The target was the uncharacterized protein YvdQ from Bacillus subtilis.

Target sequence: MGILSGNPQDEPMHYGEVFGLWSYVMAGNKMVGNYQMLLNHVGDDDLKKLLRESIEKCQDEIKQVSTILKENGVALPPASPEPPTADLNDIPPGARFLDPDVAASAAAENAAGLVTCSKMMGQSIREDIAMMFGQFHMSKAATGAKYLRLLKNKGWLIPPPLHLQKHHEA

Starting minibinder sequence: SEEGTVDEVTKAEVKDAFGNEIEAFFLVLETKKGKRRILSAYEFAELAKDPKLFKKNMKLMSKAYLEAGEITKAEYDTQMEYLNQ

A model of the two together, with the target as the first chain:
Amino acid sequence: MGILSGNPQDEPMHYGEVFGLWSYVMAGNKMVGNYQMLLNHVGDDDLKKLLRESIEKCQDEIKQVSTILKENGVALPPASPEPPTADLNDIPPGARFLDPDVAASAAAENAAGLVTCSKMMGQSIREDIAMMFGQFHMSKAATGAKYLRLLKNKGWLIPPPLHLQKHHEA
Amino acid sequence: SEEGTVDEVTKAEVKDAFGNEIEAFFLVLETKKGKRRILSAYEFAELAKDPKLFKKNMKLMSKAYLEAGEITKAEYDTQMEYLNQ
């Protein structure tokens, strides 16, 4: 019982927390860079807006996790420089990622993030770390709903085989 | 802090923030006298001031997590791209 009483911020992290936080920052840095590059390919304004929101949320999460790592003397994973911007019309045909594919990729990455946050919540013994990932999990659930709505509204969703029943038109 | 080497990872049970037993991974310090003990988080942070030791220790953790199924191969490869620089 001893050393785990008192202020959570003063408690030592176990290696699962250290590795999990460090890994989260590394994956987040890669995802931010990927989304910034993909943003150059997007023509749909609604998708651009949602991607920018996703980048901002990820950067905020990285900042919060990085603060804990630095407070505990753990070196941060590297962040890549922001990729240059490019005009969509200057990207050669065939080299461009299409809006439906970009949206689907971002939705899938967000869904993977839900799983990561759940694992971190379940393995954390520092209550502040567990709560932080709980907040990230709720935020990613909300973002996932936005991607799903976007995919449906744009007609970009390719659904799995559906359970269909006959419908009466009246 | 005792001098020694860190070359392996072990699993041990700890209680999470809700009192449930969970498995956690720990780096093992083997002293020059041959005694083995779990490296504390404080000792890990002190060793991490040396970038080569930090990367070595994180490689051990990445490999252990991959072998336990706790990270995917893709996550592992991303980590190793940096850790092998």

All the structures and binding effects here came from computer prediction, and none was measured in a laboratory.

## Variant 1: I71W

The predicted binding verdict on I71W in the binder was no change from a poor start. This mutation put a large aromatic ring in place of a branched side chain in a loop. Neither version could be placed reliably on the target, so the starting design remained the incumbent, our best so far.

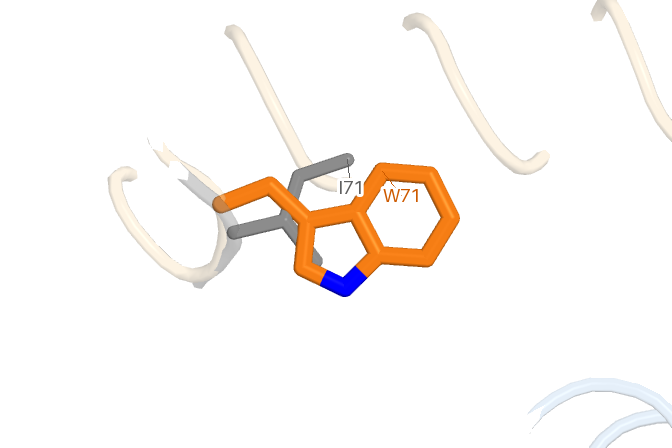
Binder mutation I71W, with the old binder laid onto the new pose, the old side chain gray and the new one orange; target residues, blue in close-ups, are too distant to be drawn. Throughout, dashed lines are the polar contacts of just the one model drawn; the description keeps to bonds found in a majority of the models.

## Variant 2: A48Q

What A48Q produced was equally poor predicted binding. Glutamine added length and hydrogen-bonding capacity to the binder's first helix, but no dependable binding arrangement emerged, and the mutation was dropped.

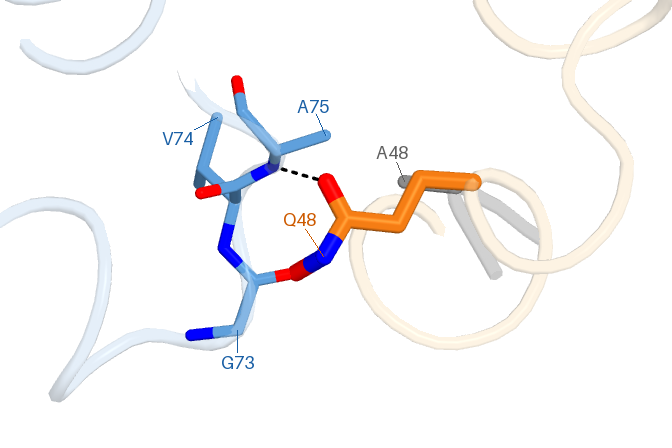
Binder mutation A48Q, with target residues G73, V74 and A75.

## Variant 3: Q79I

With Q79I, the binder was predicted to be on par with the incumbent. Trading a polar amide for a hydrophobic side chain in the third helix left its position on the target unresolved. Q79 stayed.

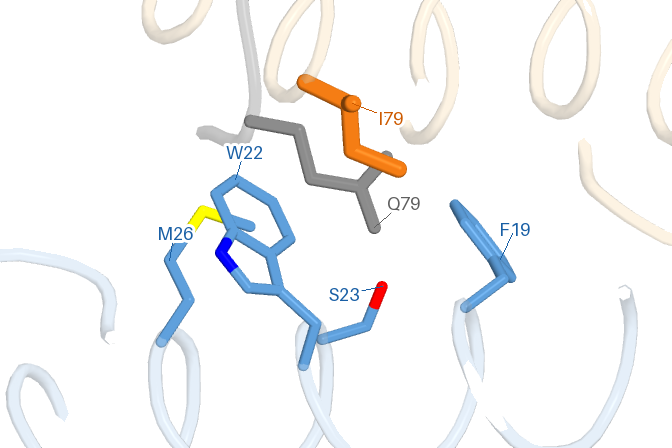
Binder mutation Q79I, with target residues F19, W22, S23 and M26.

## Variant 4: F44E and Y65F

The computed affinity of the F44E and Y65F variant, set against the incumbent, came out even. The binder's first helix exchanged an aromatic ring for a negative charge, and its second lost a hydroxyl. Neither design docked convincingly, and a tie between two poor designs told us little about either residue. Both mutations were set aside.

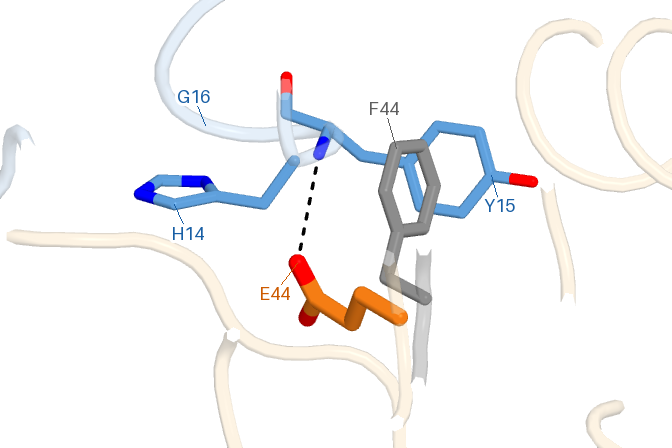
Binder mutation F44E, with the old binder laid onto the new pose, and target residues H14, Y15 and G16.

## Variant 5: K15T and A41R

For K15T with A41R, the verdict on predicted binding was roughly steady. The pair removed a positive charge from the binder's first strand and added one to its first helix. There were no trustworthy contacts to compare, and the starting design stood.

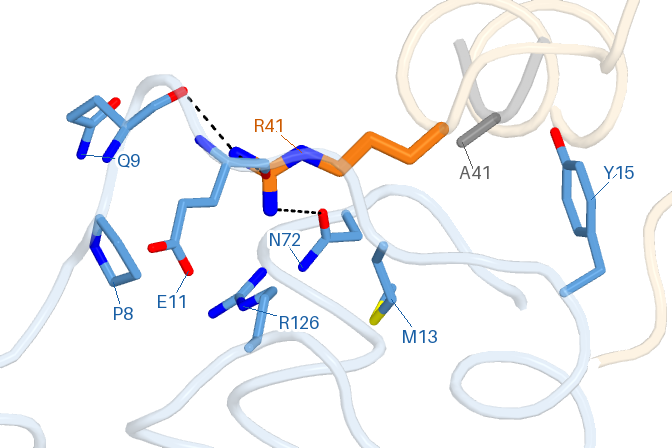
Binder mutation A41R, with target residues including E11, M13, Y15 and N72.

## Variant 6: F26R

What F26R yielded was modelled binding as poor as before. A flexible, charged arginine replaced a hydrophobic ring on the second strand, and the binder still had no clear seat on the target. The mutation was not kept.

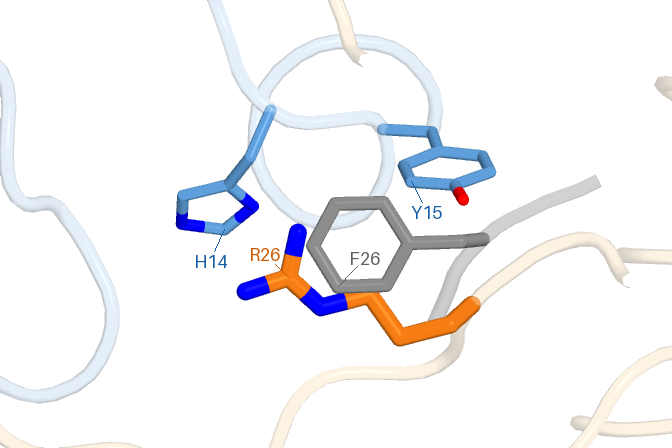
Binder mutation F26R, with target residues H14 and Y15.

## Variant 7: L39Q

The L39Q variant was expected to bind no better or worse than the incumbent. It made a binder loop position polar with little change in size, but the docking remained uncertain, so leucine stayed.

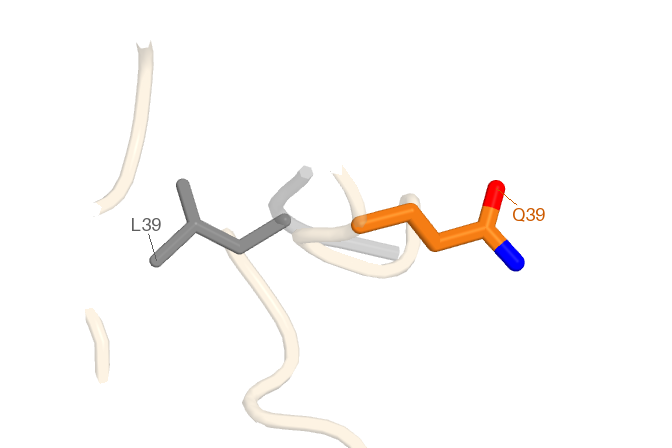
Binder mutation L39Q, with the old binder laid onto the new pose and no target residue near enough to be drawn.

## Variant 8: A17V and A45H

With A17V and A45H together, predicted affinity came out ahead of the incumbent, and the binder now took up a credible position. Its H45, in the first helix, rested against target N72 and hydrogen-bonded to that residue's backbone, which alanine's methyl group could not do. Its V17, in a loop, only grazed target M121 and I125.

Those contacts suggested that histidine contributed more, but the mutations arrived together, so neither could claim the credit. Both went into the new incumbent.

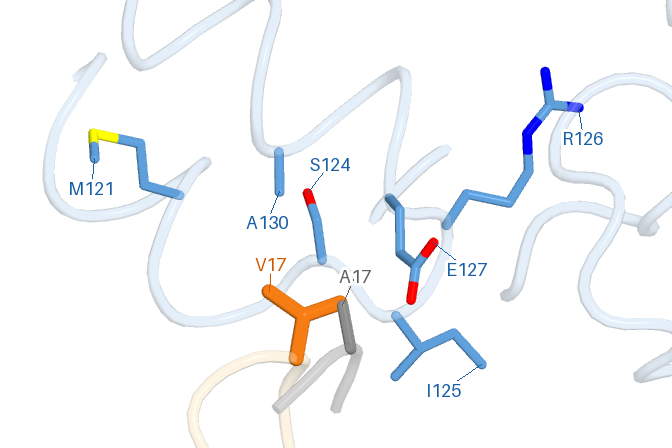
Binder mutation A17V, with target residues including M121, S124, I125 and E127.

## Variant 9: F54Y

The verdict on F54Y was that predicted binding worsened. F54, in the binder's second helix, had nestled against target W22 and V74, and with tyrosine the binder lost its well-defined placement. Since the only addition was a hydroxyl, a reasonable inference was that this hydrophobic patch offered it too little room or no polar partner. F54 was retained.

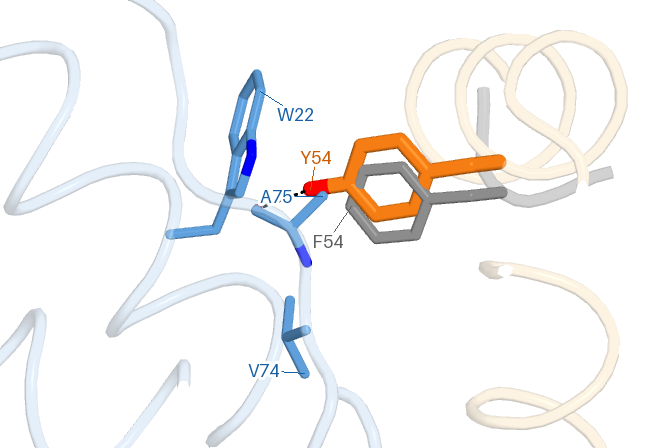
Binder mutation F54Y, with target residues W22, V74 and A75.

## Variant 10: A41R and F44E

What A41R and F44E produced together was weaker predicted binding. In the incumbent's first helix, A41 had touched target P12, and F44 had lain against target Y15 and V18. The variant could not be docked with any certainty. Putting a carboxylate on that largely nonpolar surface was a plausible cause, though this comparison could not separate the mutations. Neither was kept.

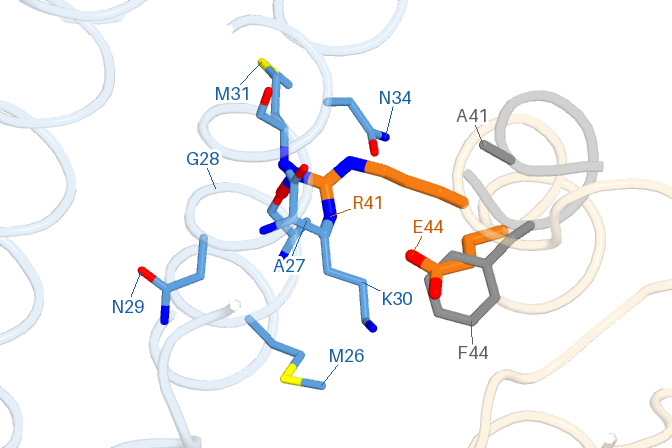
Binder mutations A41R and F44E, with the old binder laid onto the new pose, and target residues including M26, K30 and N34.

## Variant 11: K15T and A41R

With K15T and A41R, now on top of A17V and A45H, the binder was predicted to be far tighter than the incumbent. Binder position 15 made no lasting target contact as either residue. At position 41, alanine had reached only target P12. Arginine lay along target P12 and H14, hydrogen-bonded to the P12 backbone and formed a salt bridge with E11.

Elsewhere, binder H45 gained contact with target P12 and a hydrogen bond to the M13 backbone, while binder T78 gained a hydrogen bond to target K30. The contacts pointed toward arginine without isolating it, and both mutations were carried forward. Recall that this pair had made little difference in variant 5: apparently it helped only once the binder had a settled position.

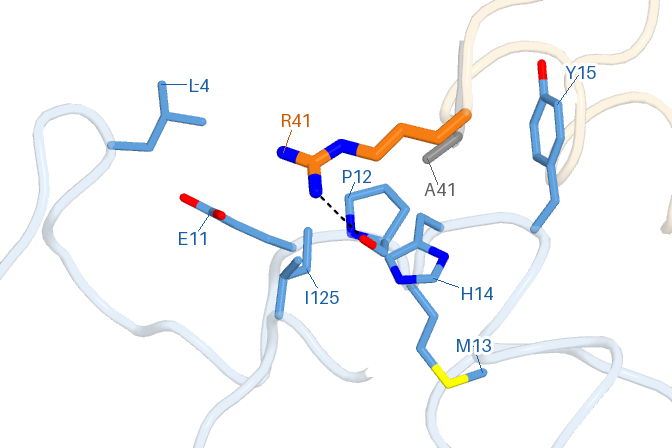
Binder mutation A41R, with target residues including E11, P12, M13 and H14.

## Variant 12: V17A and F26R

The modelled affinity of the V17A and F26R variant came out about even with the incumbent. Back as alanine, binder residue 17 still touched target I125, and its backbone hydrogen-bonded to that of target S124. Binder R26 leaned on target Y15, which F26 had only brushed.

Binder D16 also picked up target Q123, and binder H45 and E46 met target I3. These added contacts brought no clear predicted gain, and the incumbent stayed.

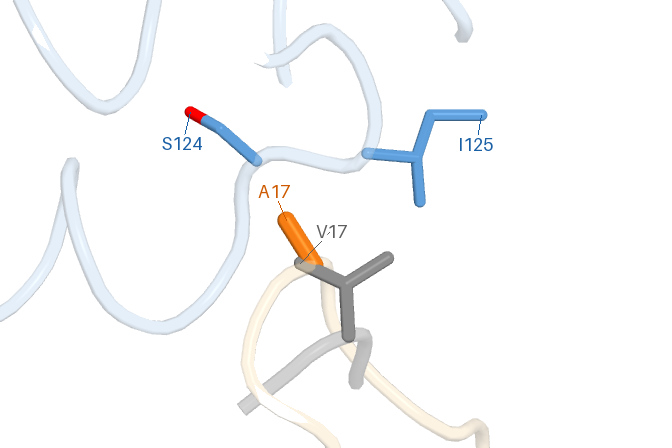
Binder mutation V17A, with target residues S124 and I125.

## Variant 13: V17A and F44E

For V17A with F44E, the computed verdict was that binding probably worsened. Binder residue 17 let go of target I125, and residue 44 of target Y15 and V18. The binder shifted, losing the contacts of its F18 with target M121 and its I22 with target Q123, along with the hydrogen bond from its L39 backbone to target Y15.

V17A had been tolerated alongside F26R, whereas F44E had also featured in variant 10, so suspicion fell on the glutamate, without proof. The pair was discarded.

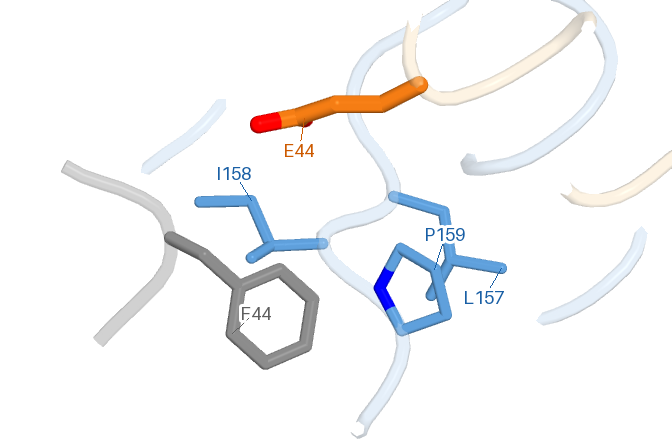
Binder mutation F44E, with the old binder laid onto the new pose, and target residues L157, I158 and P159.

## Variant 14: R41A and Q79Y

What R41A and Q79Y gave was far weaker predicted binding, with no reliable arrangement left. Alanine removed the side chain that had engaged target E11, P12 and H14. Binder Q79 had fitted against target F19, W22 and M26 while hydrogen-bonding to S23, and a bulky, rigid tyrosine may have been unable to do both. Either mutation, or the two combined, could have caused the drop. The incumbent held.

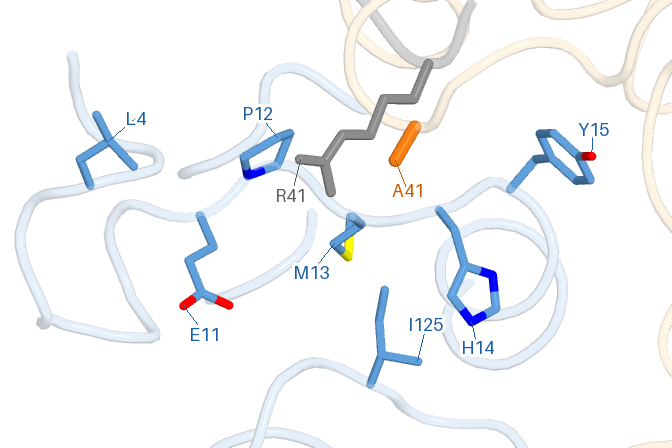
Binder mutation R41A, with target residues including E11, P12 and H14.

## Variant 15: R41E

With R41E, the binder was predicted to be tighter than the incumbent. Reversing the charge gave up the salt bridge to target E11 and the hydrogen bond to the P12 backbone, and binder F18 lost touch with target M121. Yet glutamate still lay against target P12 and H14, added contact with Y15 and hydrogen-bonded to the Y15 backbone.

The salt bridge was evidently dispensable. What arginine and glutamate shared was enough length to follow this stretch of the target and a polar tip to engage its backbone, and glutamate's way of doing so seemed the better fit. The mutation was kept.

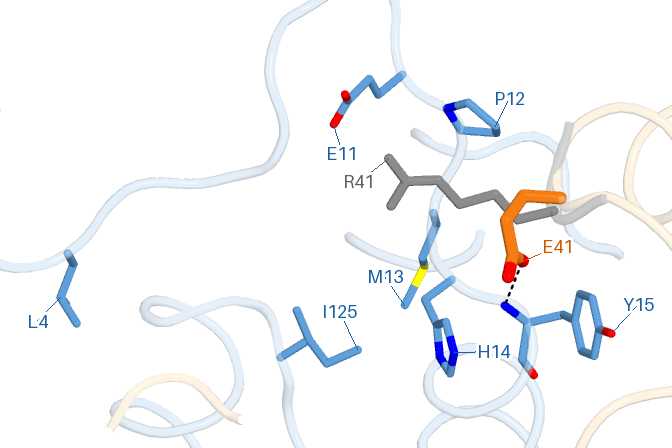
Binder mutation R41E, with target residues including E11, P12, H14 and Y15.

## The best design and what the predictions favored

Variant 15 was the best overall, differing from the start by K15T, A17V, A41E and A45H. Its predicted binding was far better than the starting design's, though its interface was modelled with only moderate confidence.

Final sequence: SEEGTVDEVTKAEVTDVFGNEIEAFFLVLETKKGKRRILSEYEFHELAKDPKLFKKNMKLMSKAYLEAGEITKAEYDTQMEYLNQ

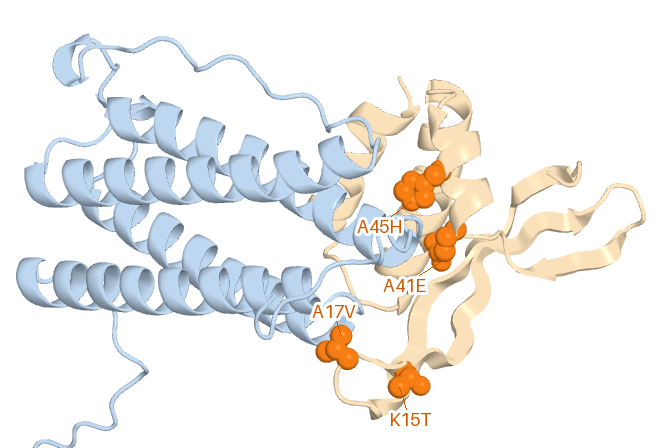
The whole final complex, with the target pale blue, the binder pale orange and the side chains that differ from the start as orange spheres.

So what did this target want? Along target P12 to Y15, the predictions favored polar side chains able to reach the backbone: glutamate at binder position 41, in preference to arginine, accompanied by histidine at 45.

Against the target helix bearing Y15, V18, F19, W22 and M26, they favored a mostly hydrophobic face. Binder F44 covered target Y15 and V18, and binder F54 met target W22 and nearby V74. Binder M58, M61, Y65, Y82 and L83 extended that face, although none was tested alone. Hydrogen bonds joined binder Q79 to target S23, binder T78 to target K30, and binder E70 to target Q123. At binder position 17, beside target I125, a small nonpolar residue seemed sufficient.

The predictions argued against a hydroxyl on the ring at binder position 54. Less directly, because the evidence came from paired mutations, they also argued against a negative charge at 44, and against combining alanine at 41 with tyrosine at 79.